Editing a minibinder against a Desulfobulbaceae sulfotransferase

The target is a sulfotransferase family protein from Desulfobulbaceae, possibly a single domain of it: MIADEIVVVSGLPRSGTSMMMSMLSAGGIAPLKDELRQADEDNPRGYWEDDRVKRLKDDSSWMGEARGKVVKVVSALLPCLPSQFQYRVIFMERALPEILASQNKMLERSGRQPAATDDKMTVFYSQHLDKIRGWLATQANVTTQFLSFSEVVRDPRQAADDVATFLTQPLDIAQMVSVVDAALYRKRA

The starting minibinder is: MTFEELFDKFVKNFSEELADAFYDFVKDFGSISGIDISNFTEEDFEAYYLIFKMFGFSDESFDD

Here is the predicted structure of the unmutated complex.
Amino acid sequence: MIADEIVVVSGLPRSGTSMMMSMLSAGGIAPLKDELRQADEDNPRGYWEDDRVKRLKDDSSWMGEARGKVVKVVSALLPCLPSQFQYRVIFMERALPEILASQNKMLERSGRQPAATDDKMTVFYSQHLDKIRGWLATQANVTTQFLSFSEVVRDPRQAADDVATFLTQPLDIAQMVSVVDAALYRKRA
Amino acid sequence: MTFEELFDKFVKNFSEELADAFYDFVKDFGSISGIDISNFTEEDFEAYYLIFKMFGFSDESFDD
């Protein structure tokens, strides 16, 4: 039963976390949003983020609002999760060369060059992921499912079924699959 | 050059707010990732700043 648990979607940037947030929302889990900002402000970044997550190290008093919901927390902030709650983490994985290629294309579209080599970035990302996987494995209040971005794309129905099983919650599998199909259609450009 | 001296050089054109946020990030991310930052080179700071931006901690926006 997930009502007292907090569902977390995590990973490196460009690993498919926004797609997973969209899938879970379509499947029936409400995403956590910063309600104070929705009425009056342009949300300049991801529909799926709560801006309070950026300051999680300094202020986690709001985390209780995420019970029974899903919140996106990038991998660097996972150790800042308050320890009094129970978490189910869906950790999105993607091959580092693909992540770096995606990041480099974003820089190119903005008229920039990568300031650091792919080799240097690979070392830092690899060391980070090793430590985060270790941290996740040692936390008694954290249960983690690792999920490959390529497998979600290749077989979204199986991925949706696996996620529903992991969350011990009936989700609308067809709606979750439709999110992946729509995302793949937009990549034609 | 010491860590602090190289950091100050790296961020010389940053706003105070951005420099403070990046300083905290370098320390926190280095610690979380098990990296010894005391001997960071300029190339290491460049890589960390890119990571800082990709995690969305800067004021820059990247679509997709």

Every structure and outcome here is computed, and none has been measured.

Q: What does p.Asp64Gln do at the binder's C-terminus?

A: It is expected to make little difference. Aspartate only grazes the target's Arg14 and Arg109, and glutamine grazes Arg14 and Asn43. With such light contact, the charge seems dispensable here. The starting design remains the current lead.

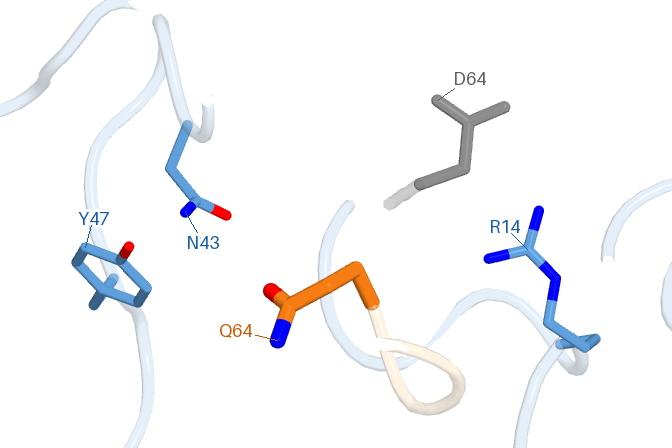
p.Asp64Gln near the target's Arg14, Asn43 and Tyr47, with the old side chain gray, the new one orange and target residues blue. Only one of the repeated predictions is pictured each time, with dashes for its possible hydrogen bonds; the text counts only contacts that most of the models share.

Q: How does p.Asp44Met + p.Phe55Leu, in the binder's third helix, fare?

A: The pair is expected to hurt badly. In the current lead, Asp44 forms a salt bridge with the target's Lys120 and rests on Phe124, while Phe55 lies against the target's Pro13, Val74 and Ala76. Without that charge and that ring, the candidate cannot be placed reliably, and either edit could be responsible.

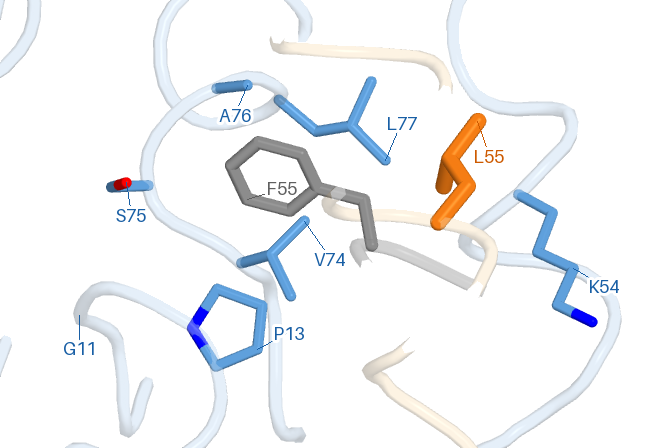
p.Phe55Leu with the target's Pro13, Val74, Ala76 and Leu77.

Q: And p.Asp44Phe alone?

A: This is expected to hurt severely. The ring still meets the target's Phe124 but cannot form the salt bridge with Lys120, and the binder's Asp28, Phe29 and Phe40 each lose packing. Both candidates lacking this acid fare poorly, which suggests the charge pairing matters.

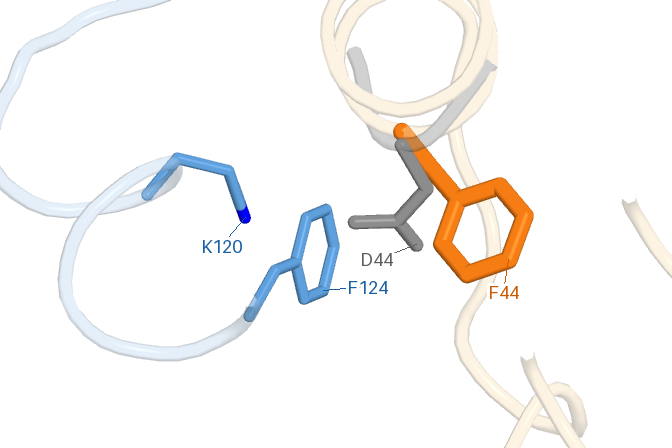
p.Asp44Phe beside the target's Lys120 and Phe124.

Q: What about p.Ile35Leu, in the loop after the binder's second helix?

A: Expect it to hurt. Isoleucine sits against the target's Phe124 and Gln127, whereas leucine finds no lasting partner, and the binder's Asp28, Phe29 and Ser33 lose packing too. The two side chains are isomers, so the position of the branch probably spoils the fit.

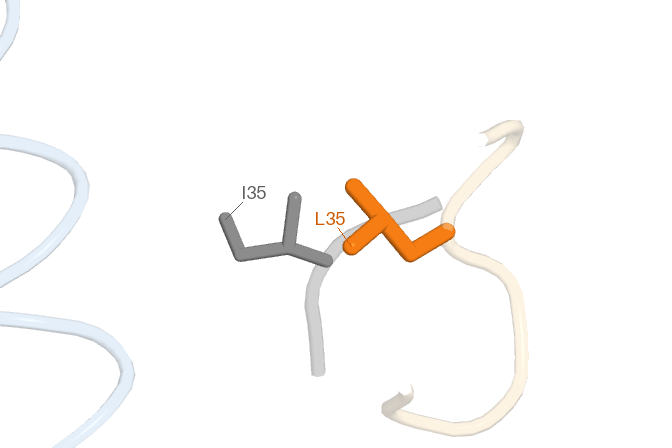
p.Ile35Leu, with the old binder laid onto the new pose and no target residue near enough to draw.

Q: What comes of p.Glu46His + p.Asp63Thr, in the third helix and the tail?

A: No real change is expected. Histidine touches the target's Ala115 as glutamate did. Asp63 only brushed the target's Met106, while Thr63 makes a backbone hydrogen bond to Arg112. The binder's Glu43 also gains hydrogen bonds to the target's Thr117, but these additions bring no net benefit, and the current lead stands.

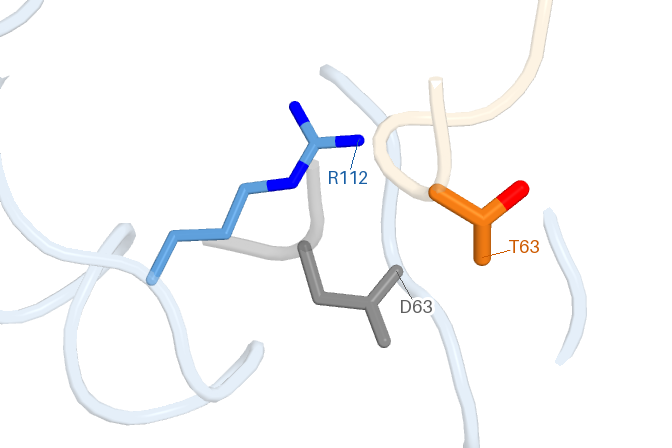
p.Asp63Thr near the target's Arg112.

Q: What does p.Lys53Leu + p.Met54Phe do, late in the third helix?

A: Together they are expected to help. Lys53 holds a positive charge close to the target's Arg112, whereas neutral leucine just skims it. Phe54 keeps methionine's contacts with the target's Pro13, Gln103 and Leu107 and adds Met106. Less repulsion and fuller packing are both plausible causes, and this candidate cannot separate them. It becomes the current lead.

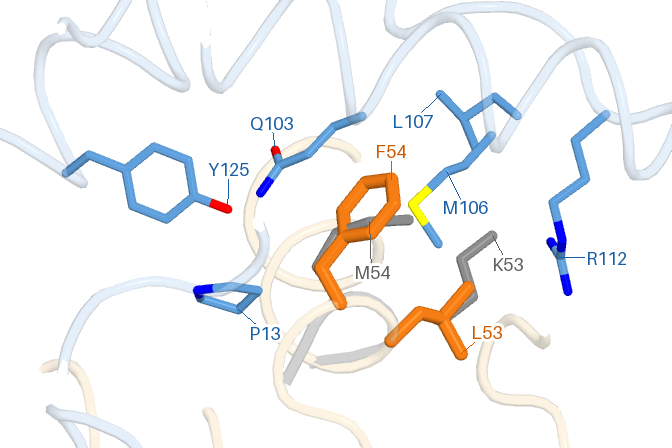
p.Lys53Leu + p.Met54Phe with the target's Pro13, Gln103, Met106, Leu107 and Arg112.

Q: How about p.Tyr49Leu + p.Leu53Phe, a helical turn apart?

A: These are expected to hurt a great deal. Both original residues make only glancing contact with the target's Arg112, yet no dependable binding pose emerges once they change. The contacts do not explain this, and both edits are dropped.

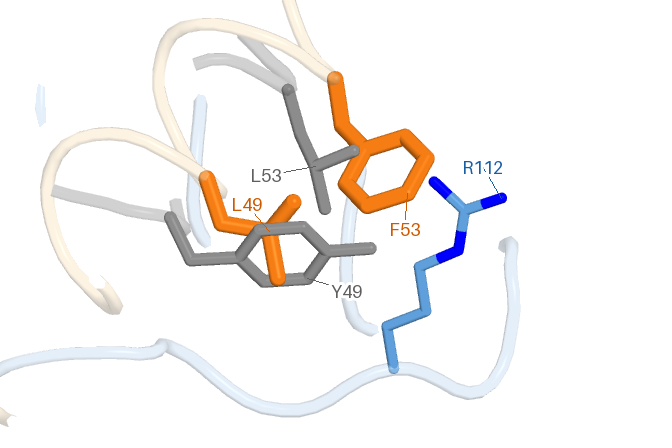
p.Tyr49Leu + p.Leu53Phe near the target's Arg112.

Q: Where does p.Phe55Gln + p.Asp64Ala leave the binder?

A: The combination is expected to hurt. Gln55 still touches the target's Pro13 and Val74 and adds a hydrogen bond to Ser75, but loses Ala76. In the current lead, Asp64 forms salt bridges with the target's Arg14 and Arg109, which alanine gives up. The cost could come from those lost bridges, from putting an amide on a greasy patch, or both.

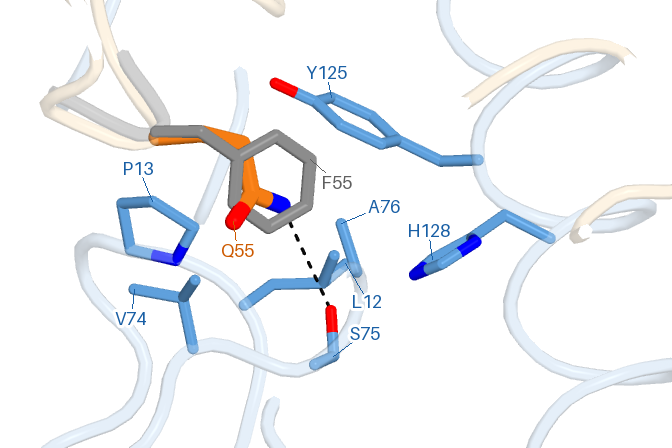
p.Phe55Gln with the target's Pro13, Val74, Ser75 and Ala76.

Q: What happens with p.Glu43Asp + p.Phe54Met, at opposite ends of the third helix?

A: This candidate is expected to hurt binding. The shorter acid at 43 still leans on the target's Lys120, while methionine at 54 gives up the target's Met106. That fits a preference for the broad aromatic ring, although the accompanying edit prevents a clean test.

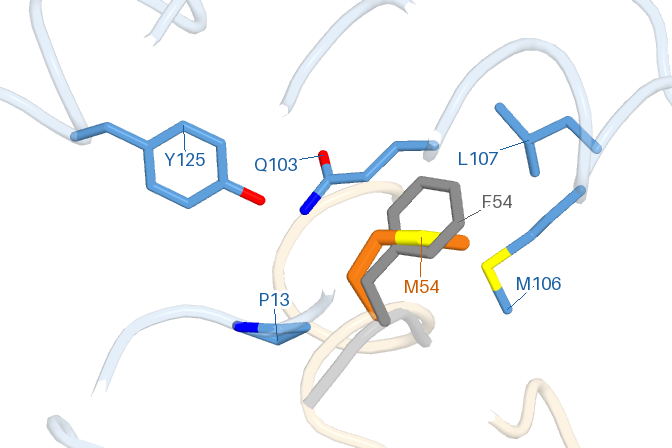
p.Phe54Met with the target's Pro13, Gln103, Met106 and Leu107.

Q: What is the effect of p.Ser61His, in the tail?

A: The expected effect is negligible. Serine has no consistent partner, while histidine hydrogen bonds to the target's Arg37 and lies against Tyr47. Meanwhile, the binder's Ile32 loses the target's Pro79 and its Phe62 loses Ser110, perhaps cancelling the gain. Serine stays.

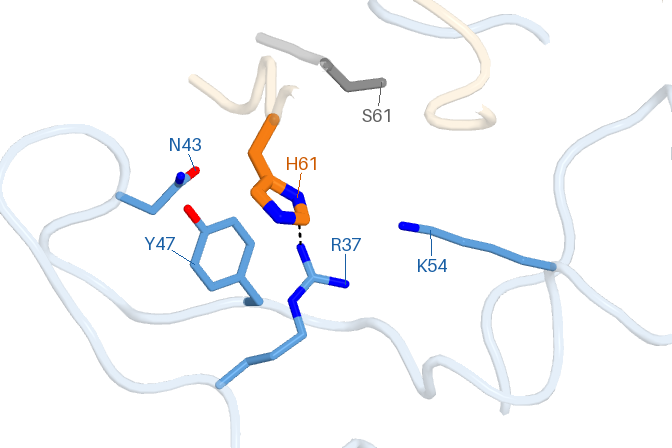
p.Ser61His near the target's Arg37 and Tyr47.

Q: Back in the loop, what does p.Ile35Met do?

A: Binding is expected to hold steady. Methionine lets go of the target's Gln127 but, unlike leucine, keeps Phe124. Its flexible chain may adapt where leucine's fork cannot, pointing to Phe124 as the more important partner. The current lead keeps isoleucine.

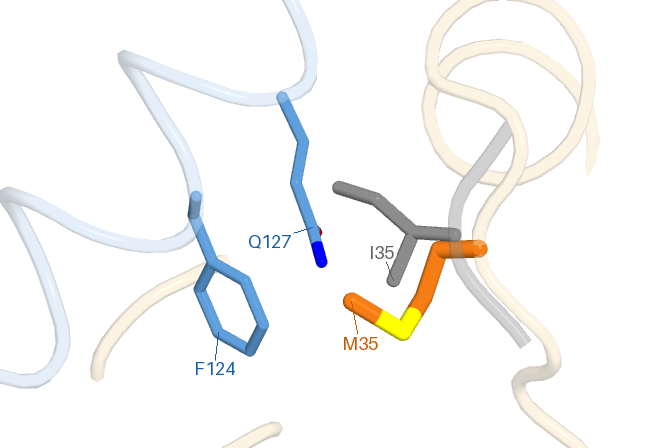
p.Ile35Met beside the target's Phe124 and Gln127.

Q: How does p.Leu50Tyr fare, midway along the third helix?

A: It is expected neither to help nor to hurt. Tyrosine preserves leucine's packing against the target's Leu107 and Met121 and extends to Ala115. There seems to be room for a ring but no reward for it, so leucine stays.

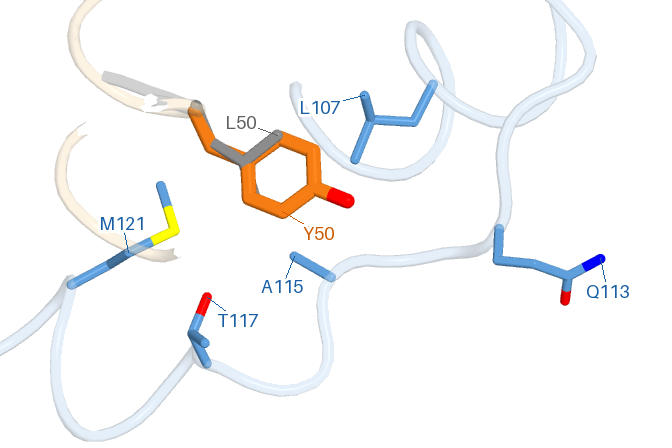
p.Leu50Tyr with the target's Leu107, Ala115 and Met121.

Q: What about p.Ser33Leu, at the end of the second helix?

A: The edit is expected to hurt sharply. Serine hydrogen bonds to the target's His128, and leucine can only press against His128 and Gln127. The binder's Phe29, Ile32 and Ile35 lose the target's Ala76, Pro79 and Gln127, respectively. Leucine probably both removes a useful bond and wedges its neighbors away.

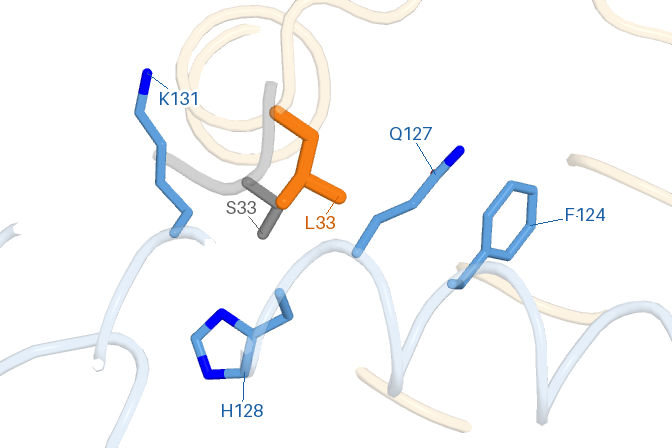
p.Ser33Leu beside the target's Gln127 and His128.

Q: What follows from p.Tyr48Phe, in the third helix?

A: This one is expected to help. Either ring rests on the target's Phe124, so the contacts offer no explanation. The only chemical difference is a hydroxyl, which may be costly to shield from water in a nonpolar spot. The current lead now carries Phe48 along with Leu53 and Phe54.

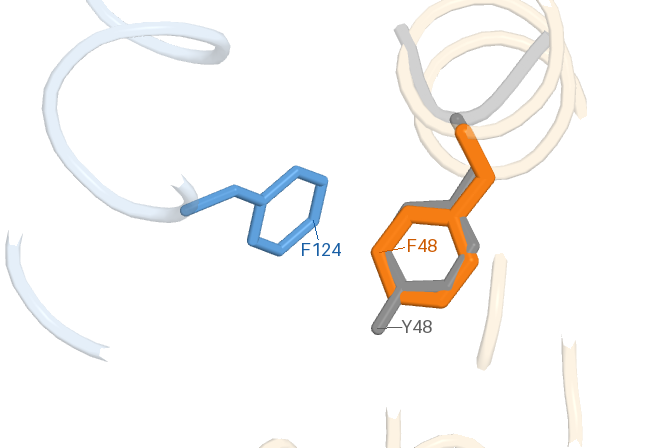
p.Tyr48Phe against the target's Phe124.

Q: And p.Leu53His, further along that helix?

A: Little change is expected. Leucine hardly reaches the target's Arg112, and histidine makes no persistent contact. A mostly uncharged polar residue serving equally well suggests that leucine's greasiness is not essential here. Leu53 is retained.

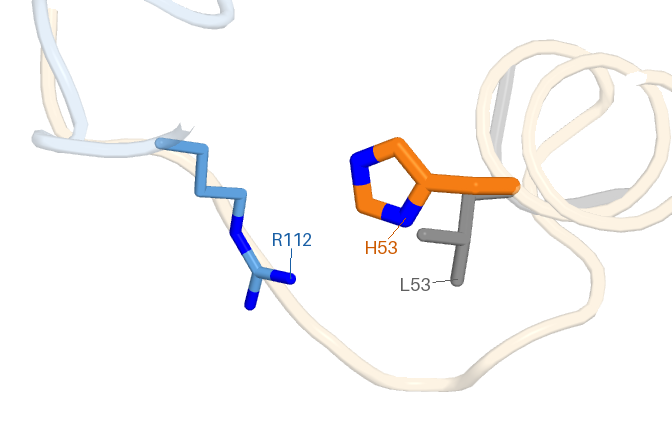
p.Leu53His near the target's Arg112.

Q: What does p.Glu46Arg + p.Phe57Ala do, in the third helix and just beyond it?

A: The pair is expected to be roughly neutral. Arg46 trades the target's Ala115 for a light touch on Thr117. Ala57 abandons the ring's packing on the target's Val74, Ala76 and Leu77 and merely grazes Met106. The binder shifts, and its Ser58 hydrogen bonds to the target's Glu49 and Lys72, which may compensate. Neither edit is kept.

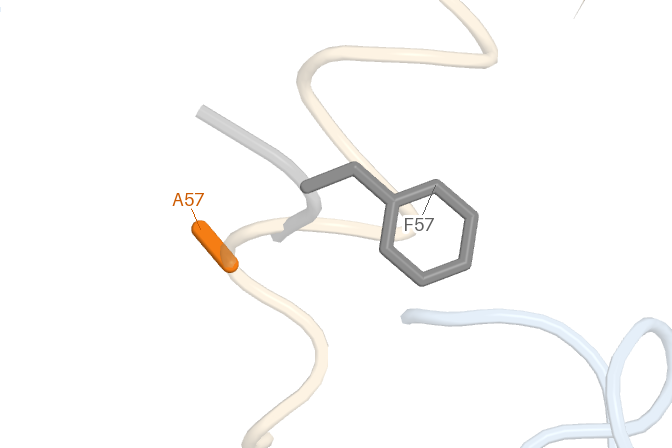
p.Phe57Ala, with the old binder laid onto the new pose and no target residue near enough to draw.

Q: How does p.Leu50Tyr fare with Phe48 in place?

A: Again it is expected to make no appreciable difference. Leucine here touches only the target's Leu107, and tyrosine adds Ala115 and Met121. Wider contact does not by itself improve the prediction, and the current lead is unchanged.

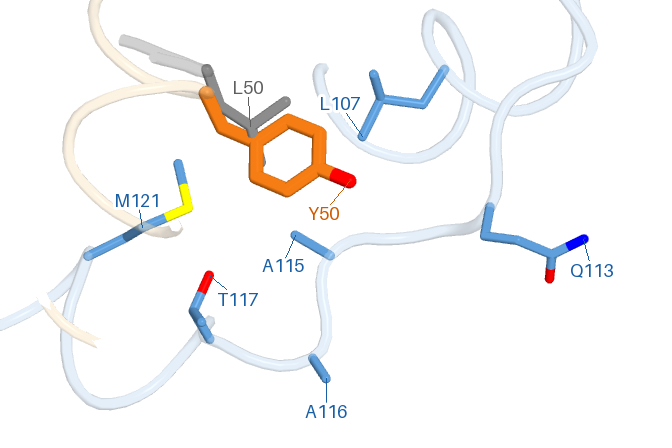
p.Leu50Tyr with the target's Leu107, Ala115, Thr117 and Met121.

Q: What comes of p.Glu43Trp + p.Ala47Ile, early in the third helix?

A: They are expected to hurt heavily. Glu43 lay against the target's Lys120, whereas tryptophan sits on Phe124 and Gln127. Ile47 meets that same Phe124, as alanine did. The binder moves, with its Asp44 losing the target's Phe124 and its Leu50 losing Leu107. Added bulk from either edit may push the helix out of position.

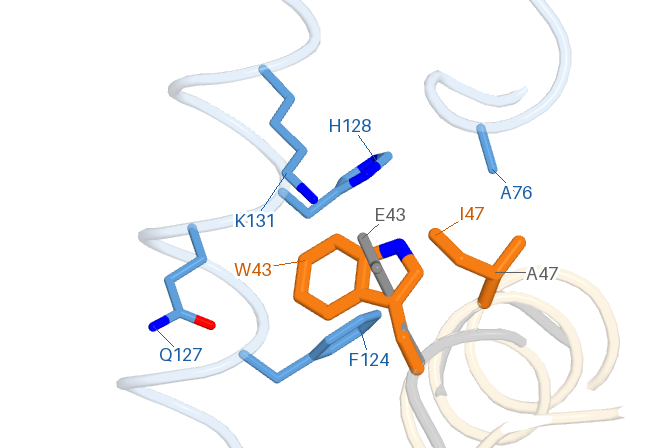
p.Glu43Trp + p.Ala47Ile with the target's Phe124, Gln127 and His128, the old binder laid onto the new pose.

The best design overall carries p.Tyr48Phe + p.Lys53Leu + p.Met54Phe and is predicted to bind better than the start, with a confidently modelled interface: MTFEELFDKFVKNFSEELADAFYDFVKDFGSISGIDISNFTEEDFEAFYLIFLFFGFSDESFDD

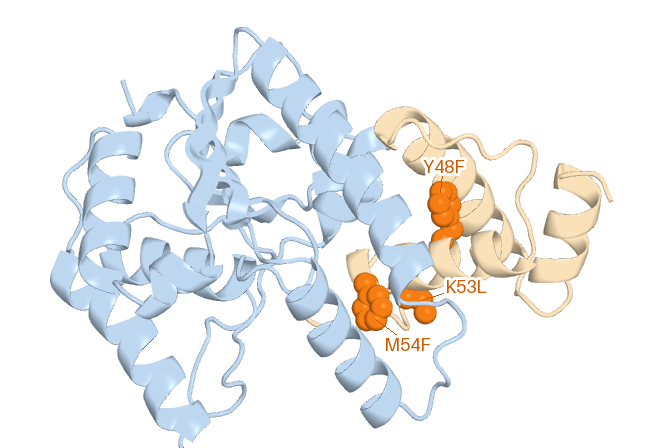
The final complex, with the target pale blue, the binder pale orange and side chains that differ from the start as orange spheres.

For this target, the predictions favor a largely nonpolar face held by well-placed polar groups. The binder's Ile35, Phe40, Ala47, Phe48 and Ile51 gather around the target's Phe124, with phenylalanine preferred over tyrosine at 48 and methionine tolerated at 35. The binder's Phe54 covers the target's Pro13, Met106 and Leu107, its Phe55 covers Pro13, Val74 and Ala76, and its position 50 accepts leucine or tyrosine against Leu107.

The favored polar anchors are a small hydrogen-bonding residue at binder position 33, for the target's His128, and an acid at 44, for Lys120. An uncharged residue at 53 appears to suit the target's nearby Arg112. The predictions argue against leucine at 33 or 35 and against losing the acid at 44. Less certainly, since these edits came in pairs, they discourage removing the rings at 54 and 55, adding bulk at 43 and 47, and combining leucine at 49 with phenylalanine at 53.